The target is a DUF6265 domain-containing protein from Sphingomonadales.

Target sequence: MTHPAPAQTVEGLGWLAGDWAELRGELLTEESWMPPRGGMLIGMNRAGTAERVAMFEFMRIAAGEGGRLALHVQPRGAPASAFPATAFTQNSITFENAAHDYPQRIRYWREGEVLMAEISLADGSKPFRWRFERKR

Starting nanobody, numbered sequentially along the chain: QVQLQESGGGLVQAGGSLRLSCAASGTTFGPYLDGWYRQAPGKQREWVAGIFQNGSTFYADFVKGRFTISRDNAKNTVFLQMNSLKPEDTAVYYCNRKLLGRVVSPGPWGKGTQVTVSS

All structures and effects on binding described here are computed, not measured.

Round 1 makes F52M/R102H, which is predicted to weaken binding severely. In the starting binder, Phe52 of CDR2 rests on target Lys126 and Phe128. Arg102 of CDR3 forms a salt bridge with target Glu31, hydrogen-bonds through the backbone to Glu57, and lies against Met59, Val73, Ile106, Tyr108 and Trp130. Histidine is shorter and mostly uncharged, so it probably cannot do the same job. The variant has no reliable pose, however, and either substitution could be responsible.

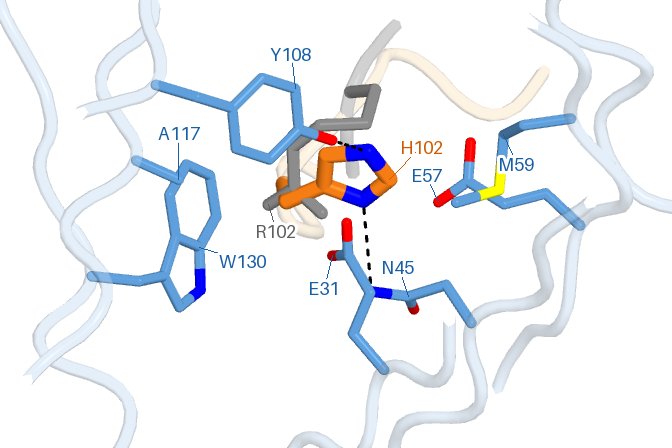
R102H beside target Glu31, Glu57, Met59, Tyr108 and Trp130, with the old side chain gray, the new one orange and target residues blue. Each close-up shows one of several predicted models, with close polar atoms joined by dashes; a bond that most other predictions lack is treated as absent in the text.

In round 2, F52W/R102Y lowers predicted affinity. The binder shifts, and its Trp52 touches target Tyr102 and Lys126. The new CDR3 tyrosine lies outside the arginine's pocket, against target Leu27, Ala47, Ala54 and Met55. Losing the salt bridge and pocket packing plausibly outweighs a new hydrogen bond from binder Tyr37 to target Asp101.

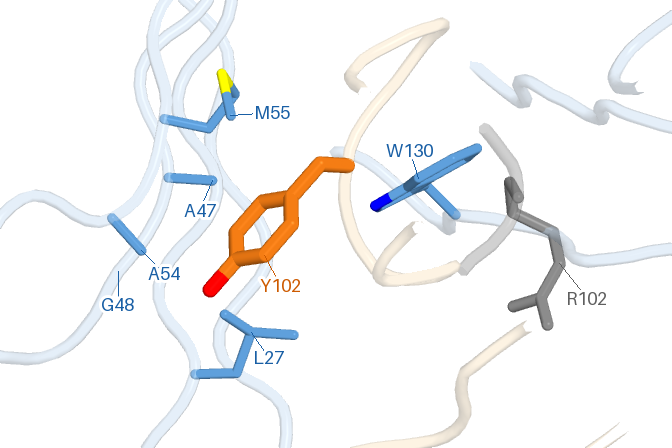
R102Y, with the old binder laid onto the new pose, near target Leu27, Ala47, Ala54 and Met55.

Round 3 tries F29P in CDR1, which is predicted to be harmless but no real help. Phe29 lies against target Gly48, Thr49 and Arg52, whereas proline touches Gly48 and Ala54, and binder Thr27 gains a backbone hydrogen bond to Arg52. The aromatic ring seems dispensable. The starting sequence remains the working design.

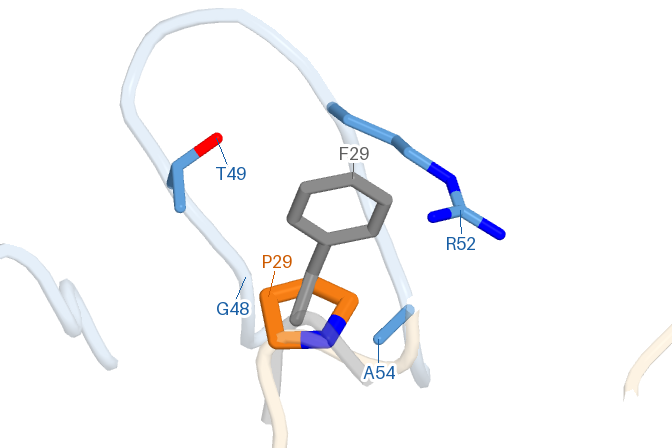
F29P with target Gly48, Thr49, Arg52 and Ala54.

R102Y alone, in round 4, is computed to be unfavorable. Although the pose shifts, this time tyrosine occupies the pocket, keeps the backbone bond to target Glu57, and hydrogen-bonds to Glu31 and Tyr108. Elsewhere some contacts form and others break, including that of binder Leu100 with target Trp130. Filling the pocket is apparently not enough, and a neutral hydroxyl may be a poor replacement for a positive charge beside Glu31.

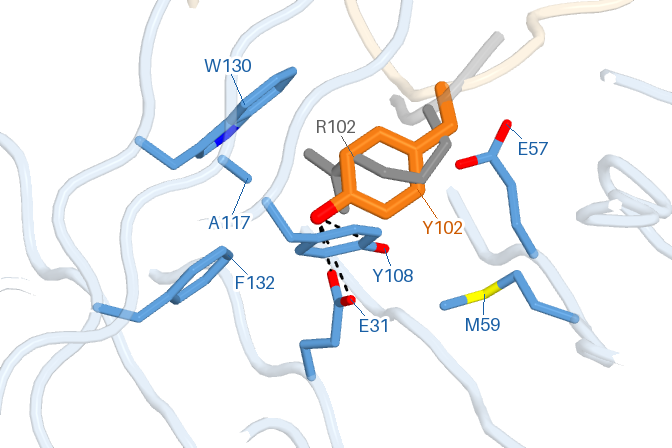
R102Y among target Glu31, Glu57, Met59, Tyr108 and Trp130.

With L100W in round 5, predicted affinity falls sharply. Leu100 of CDR3 sits against a hydrophobic patch of target Ile119, Phe128 and Trp130. Tryptophan may be too bulky for it, though no dependable pose emerges to confirm a clash.

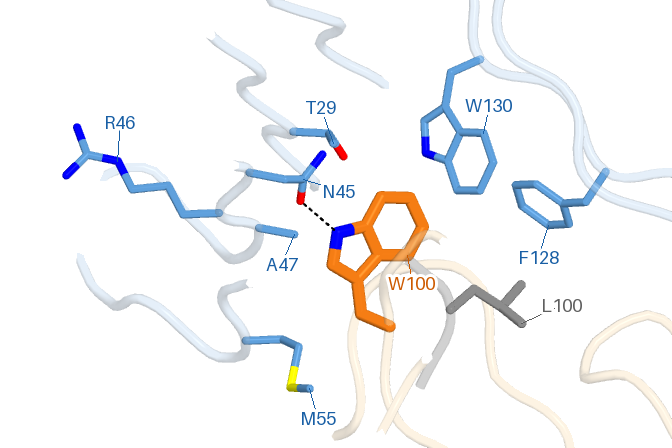
L100W near target Met55, Phe128 and Trp130.

Round 6 combines G30R/L100K/G101F and is predicted to be very harmful. Binder Gly30 only grazes target Leu27, and Gly101 lies just within reach of Met55, Glu57, Ile119 and Trp130. Lysine brings a charge to the leucine's hydrophobic patch, while phenylalanine may crowd the loop. The model cannot place this variant with confidence, so both explanations are tentative.

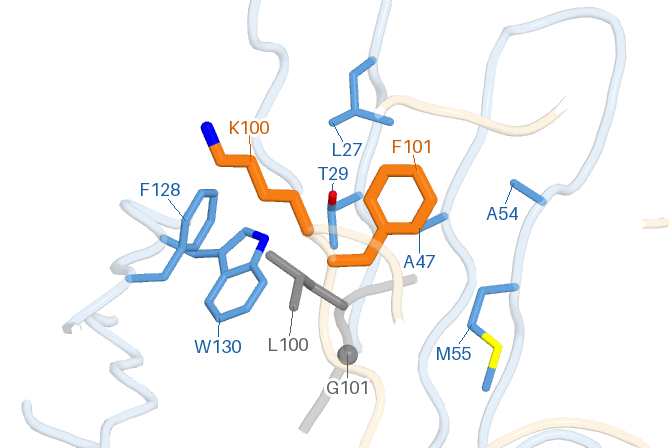
G101F and L100K with target Leu27, Met55, Phe128 and Trp130.

Round 7 introduces T57E/V103G, which is predicted to strengthen binding. In CDR2, Thr57 has no steady contact, while its replacement makes a backbone hydrogen bond to target Lys126. In CDR3, glycine gives up the valine's packing on target Val73, Pro75 and Phe83 but keeps the backbone bond to target Glu57. Binder Leu33 now meets target Tyr102, framework Trp47 meets Asp101, and Ser56 hydrogen-bonds to Lys126, while Phe29, Phe52 and Phe58 each lose a contact. The pair may let the binder settle differently, and it becomes the working design.

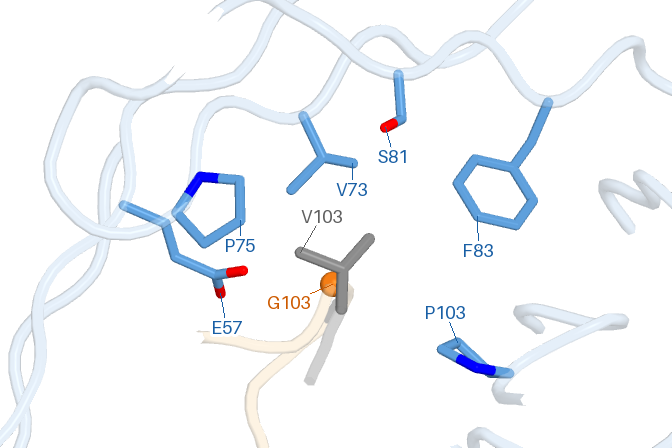
V103G with target Glu57, Val73, Pro75 and Phe83.

F29W/F52Y/R102S, in round 8, is computed to be strongly unfavorable. In the working design, Phe29 touches target Thr49, Phe52 touches Tyr102 and Lys126, and Arg102 still holds its pocket. Serine is too short and neutral to replace that salt bridge, making it the likeliest cause, but there are three substitutions and no trustworthy pose.

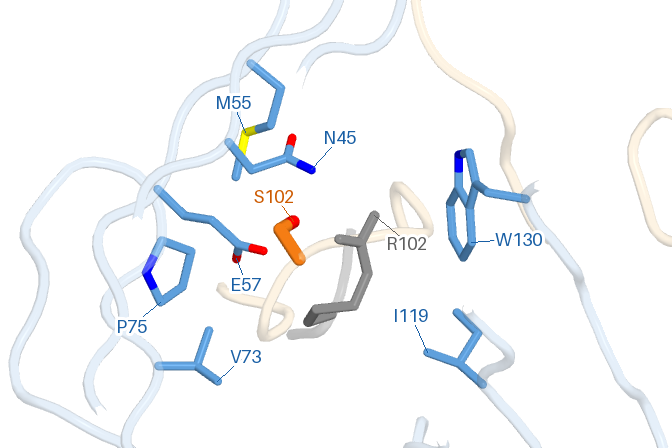
R102S near target Met55, Glu57, Val73 and Trp130.

The round 9 variant, F52L/L99I, is predicted to bind more weakly. Binder Leu52 still touches target Tyr102 and Lys126, and Ile99 in CDR3 still touches Met55. Binder Phe29 and Phe58 regain contacts, but Ser56 loses its hydrogen bond to target Lys126 and Arg102 loses contact with Val73. These small changes do not clearly explain the result.

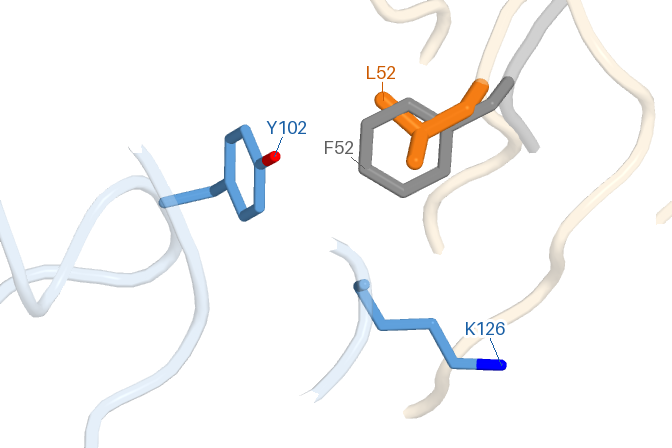
F52L with target Tyr102 and Lys126.

In round 10, S56K/G101Q/G103Y causes a steep fall in predicted affinity, and no convincing pose remains. Lysine replaces the serine that hydrogen-bonds to target Lys126, potentially bringing like charges together. The other substitutions add bulk on both sides of binder Arg102, where the loop runs close to target Glu57. Any of the three could be at fault.

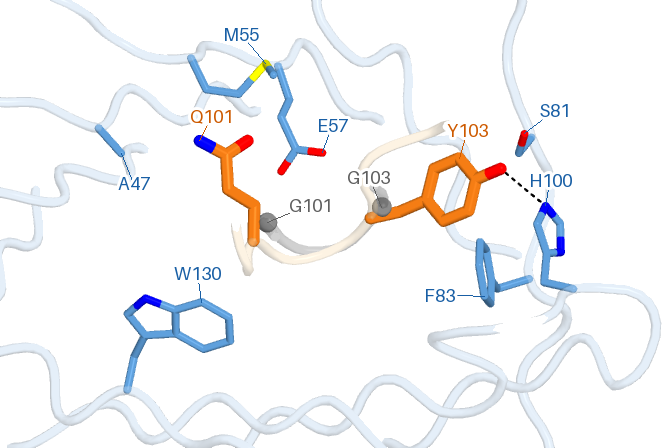
G103Y and G101Q with target Met55, Glu57, Phe83 and Trp130.

Round 11 tests E57P/L100F, which is predicted to weaken binding greatly. Binder Leu100 at this stage touches target Tyr102, and phenylalanine adds Ile119, Phe128 and Trp130. Proline, however, loses the backbone hydrogen bond to target Lys126. Its rigid ring may distort CDR2, or phenylalanine may fit poorly despite touching more residues. A broader set of contacts need not mean a better interface.

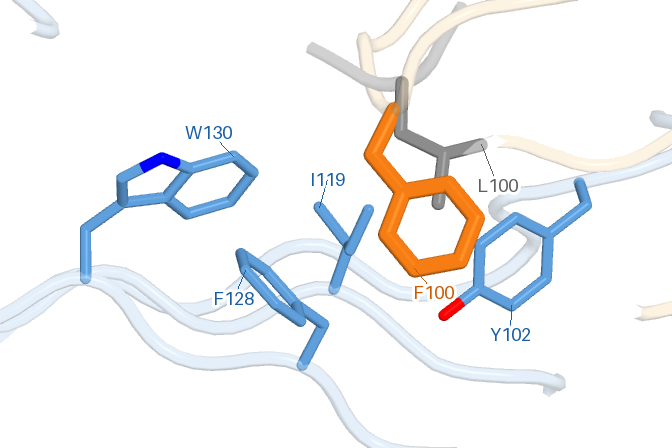
L100F against target Tyr102, Ile119, Phe128 and Trp130.

G30Q, in round 12, is computed to be favorable. Where glycine hardly reaches target Leu27, glutamine packs against both Leu27 and Ala54, and neighboring binder Pro31 also gains contact with Leu27. The longer side chain probably fills unused space beside CDR1. This single substitution joins the working design.

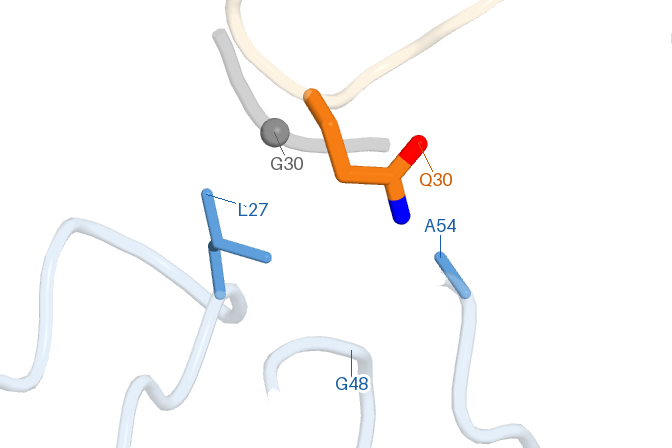
G30Q with target Leu27, Gly48 and Ala54.

Round 13 makes K98M/V104I in CDR3, and the variant is predicted to bind far more weakly. Binder Lys98 only brushes target Tyr102 and Pro103, while Val104 rests on Ser81 and His100. Removing a positive charge near target Asp101 could matter, as could enlarging position 104. With no credible pose, the contacts cannot decide the question.

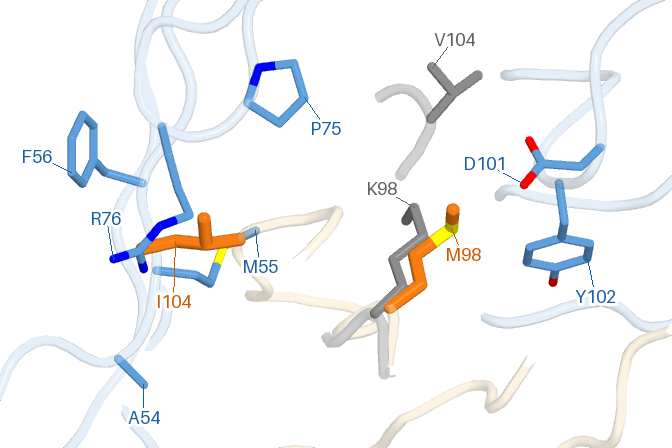
V104I and K98M, with the variant laid onto the earlier design's pose, near target Pro75, Arg76, Asp101 and Tyr102.

Predicted affinity rises with F29I/F58I/V104G in round 14. Binder Phe29 by now has no steady partner, whereas isoleucine reaches target Glu26. In CDR2, Ile58 keeps the contact with target Tyr102 and trades Leu121 for Lys126. Gly104 gives up the valine's packing but adds a backbone hydrogen bond to target Glu57, and binder Ser105 gains contact with Met55. Hydrogen bonds from binder Ser56 to target Lys126 and from Arg102 to Tyr108 give way to packing. A second glycine may let CDR3 lie closer to the target, though no substitution can be credited alone. All three enter the working design.

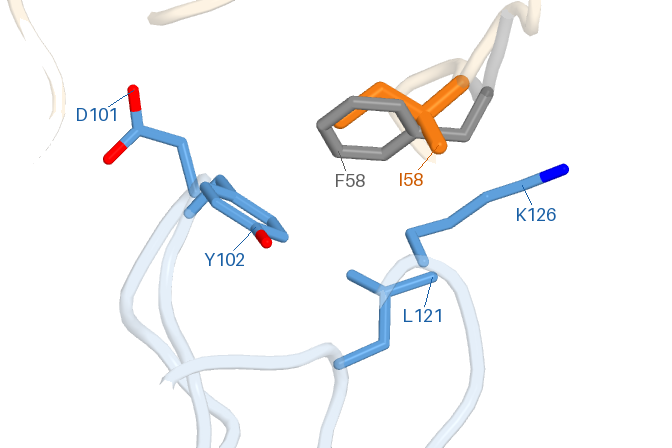
F58I with target Asp101, Tyr102, Leu121 and Lys126.

Round 15 applies S56Y/R102S and is predicted to be severely harmful. Binder Tyr56 still touches target Lys126, although Ile58 no longer does. Ser102 keeps the backbone bond to target Glu57, touches Val73 and hydrogen-bonds to Tyr108, but loses the Glu31 salt bridge and the packing on Met59, Ile106 and Trp130. The largely emptied pocket is the probable cause, and the working design stays unchanged.

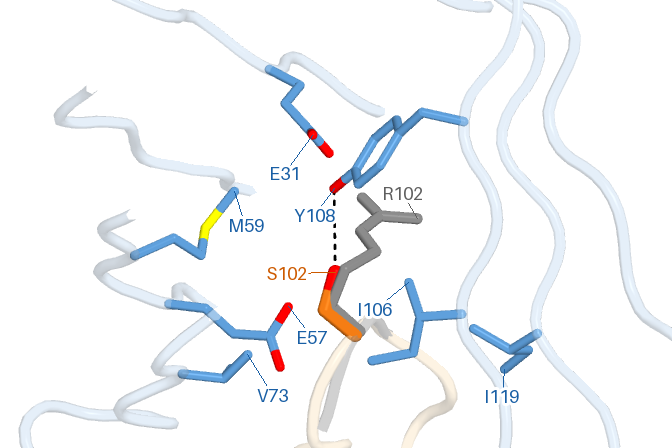
R102S with target Glu31, Glu57, Met59, Val73, Ile106 and Tyr108.

The best design is the one from round 14. It carries F29I/G30Q/T57E/F58I/V103G/V104G, has a confidently modelled interface, and is predicted to bind much more tightly than the starting nanobody.

Final sequence: QVQLQESGGGLVQAGGSLRLSCAASGTTIQPYLDGWYRQAPGKQREWVAGIFQNGSEIYADFVKGRFTISRDNAKNTVFLQMNSLKPEDTAVYYCNRKLLGRGGSPGPWGKGTQVTVSS

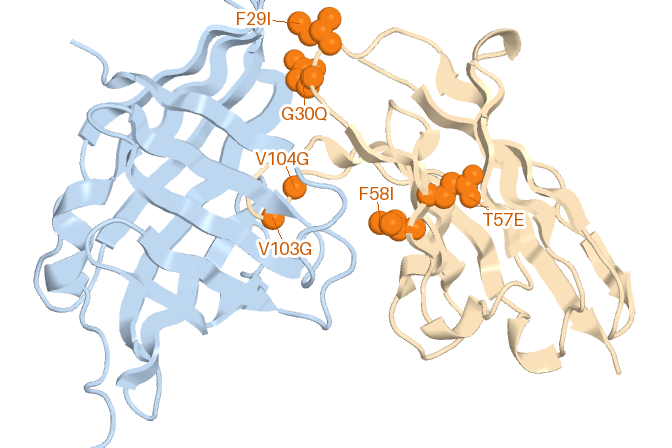
The whole final complex, with the target pale blue, the binder pale orange and side chains that differ from the start as orange spheres.

Against this target, the predictions favor a CDR3 anchored by Arg102, whose length and charge suit a largely hydrophobic pocket containing target Glu31. They favor glycines at binder positions 101, 103 and 104, with the backbone from 102 to 104 bonding to target Glu57. Leu99 and Leu100 supply medium-sized hydrophobic side chains, the first against target Ala54 and Met55, the second against Tyr102, Ile119 and Phe128. Binder Lys98 ends up in a salt bridge with target Asp101.

Outside CDR3, the preferred design covers target Tyr102 with nonpolar Leu33, Phe52 and Ile58, the last two also meeting Lys126, and places Gln30 against target Leu27 and Ala54. Binder position 29 appears more tolerant. The clearest things to avoid are replacing Arg102 and putting tryptophan at position 100. Bulky residues beside the arginine, loss of Lys98, proline at 57 and replacements for Phe52 or Ser56 also look risky, though that evidence comes only from combined substitutions.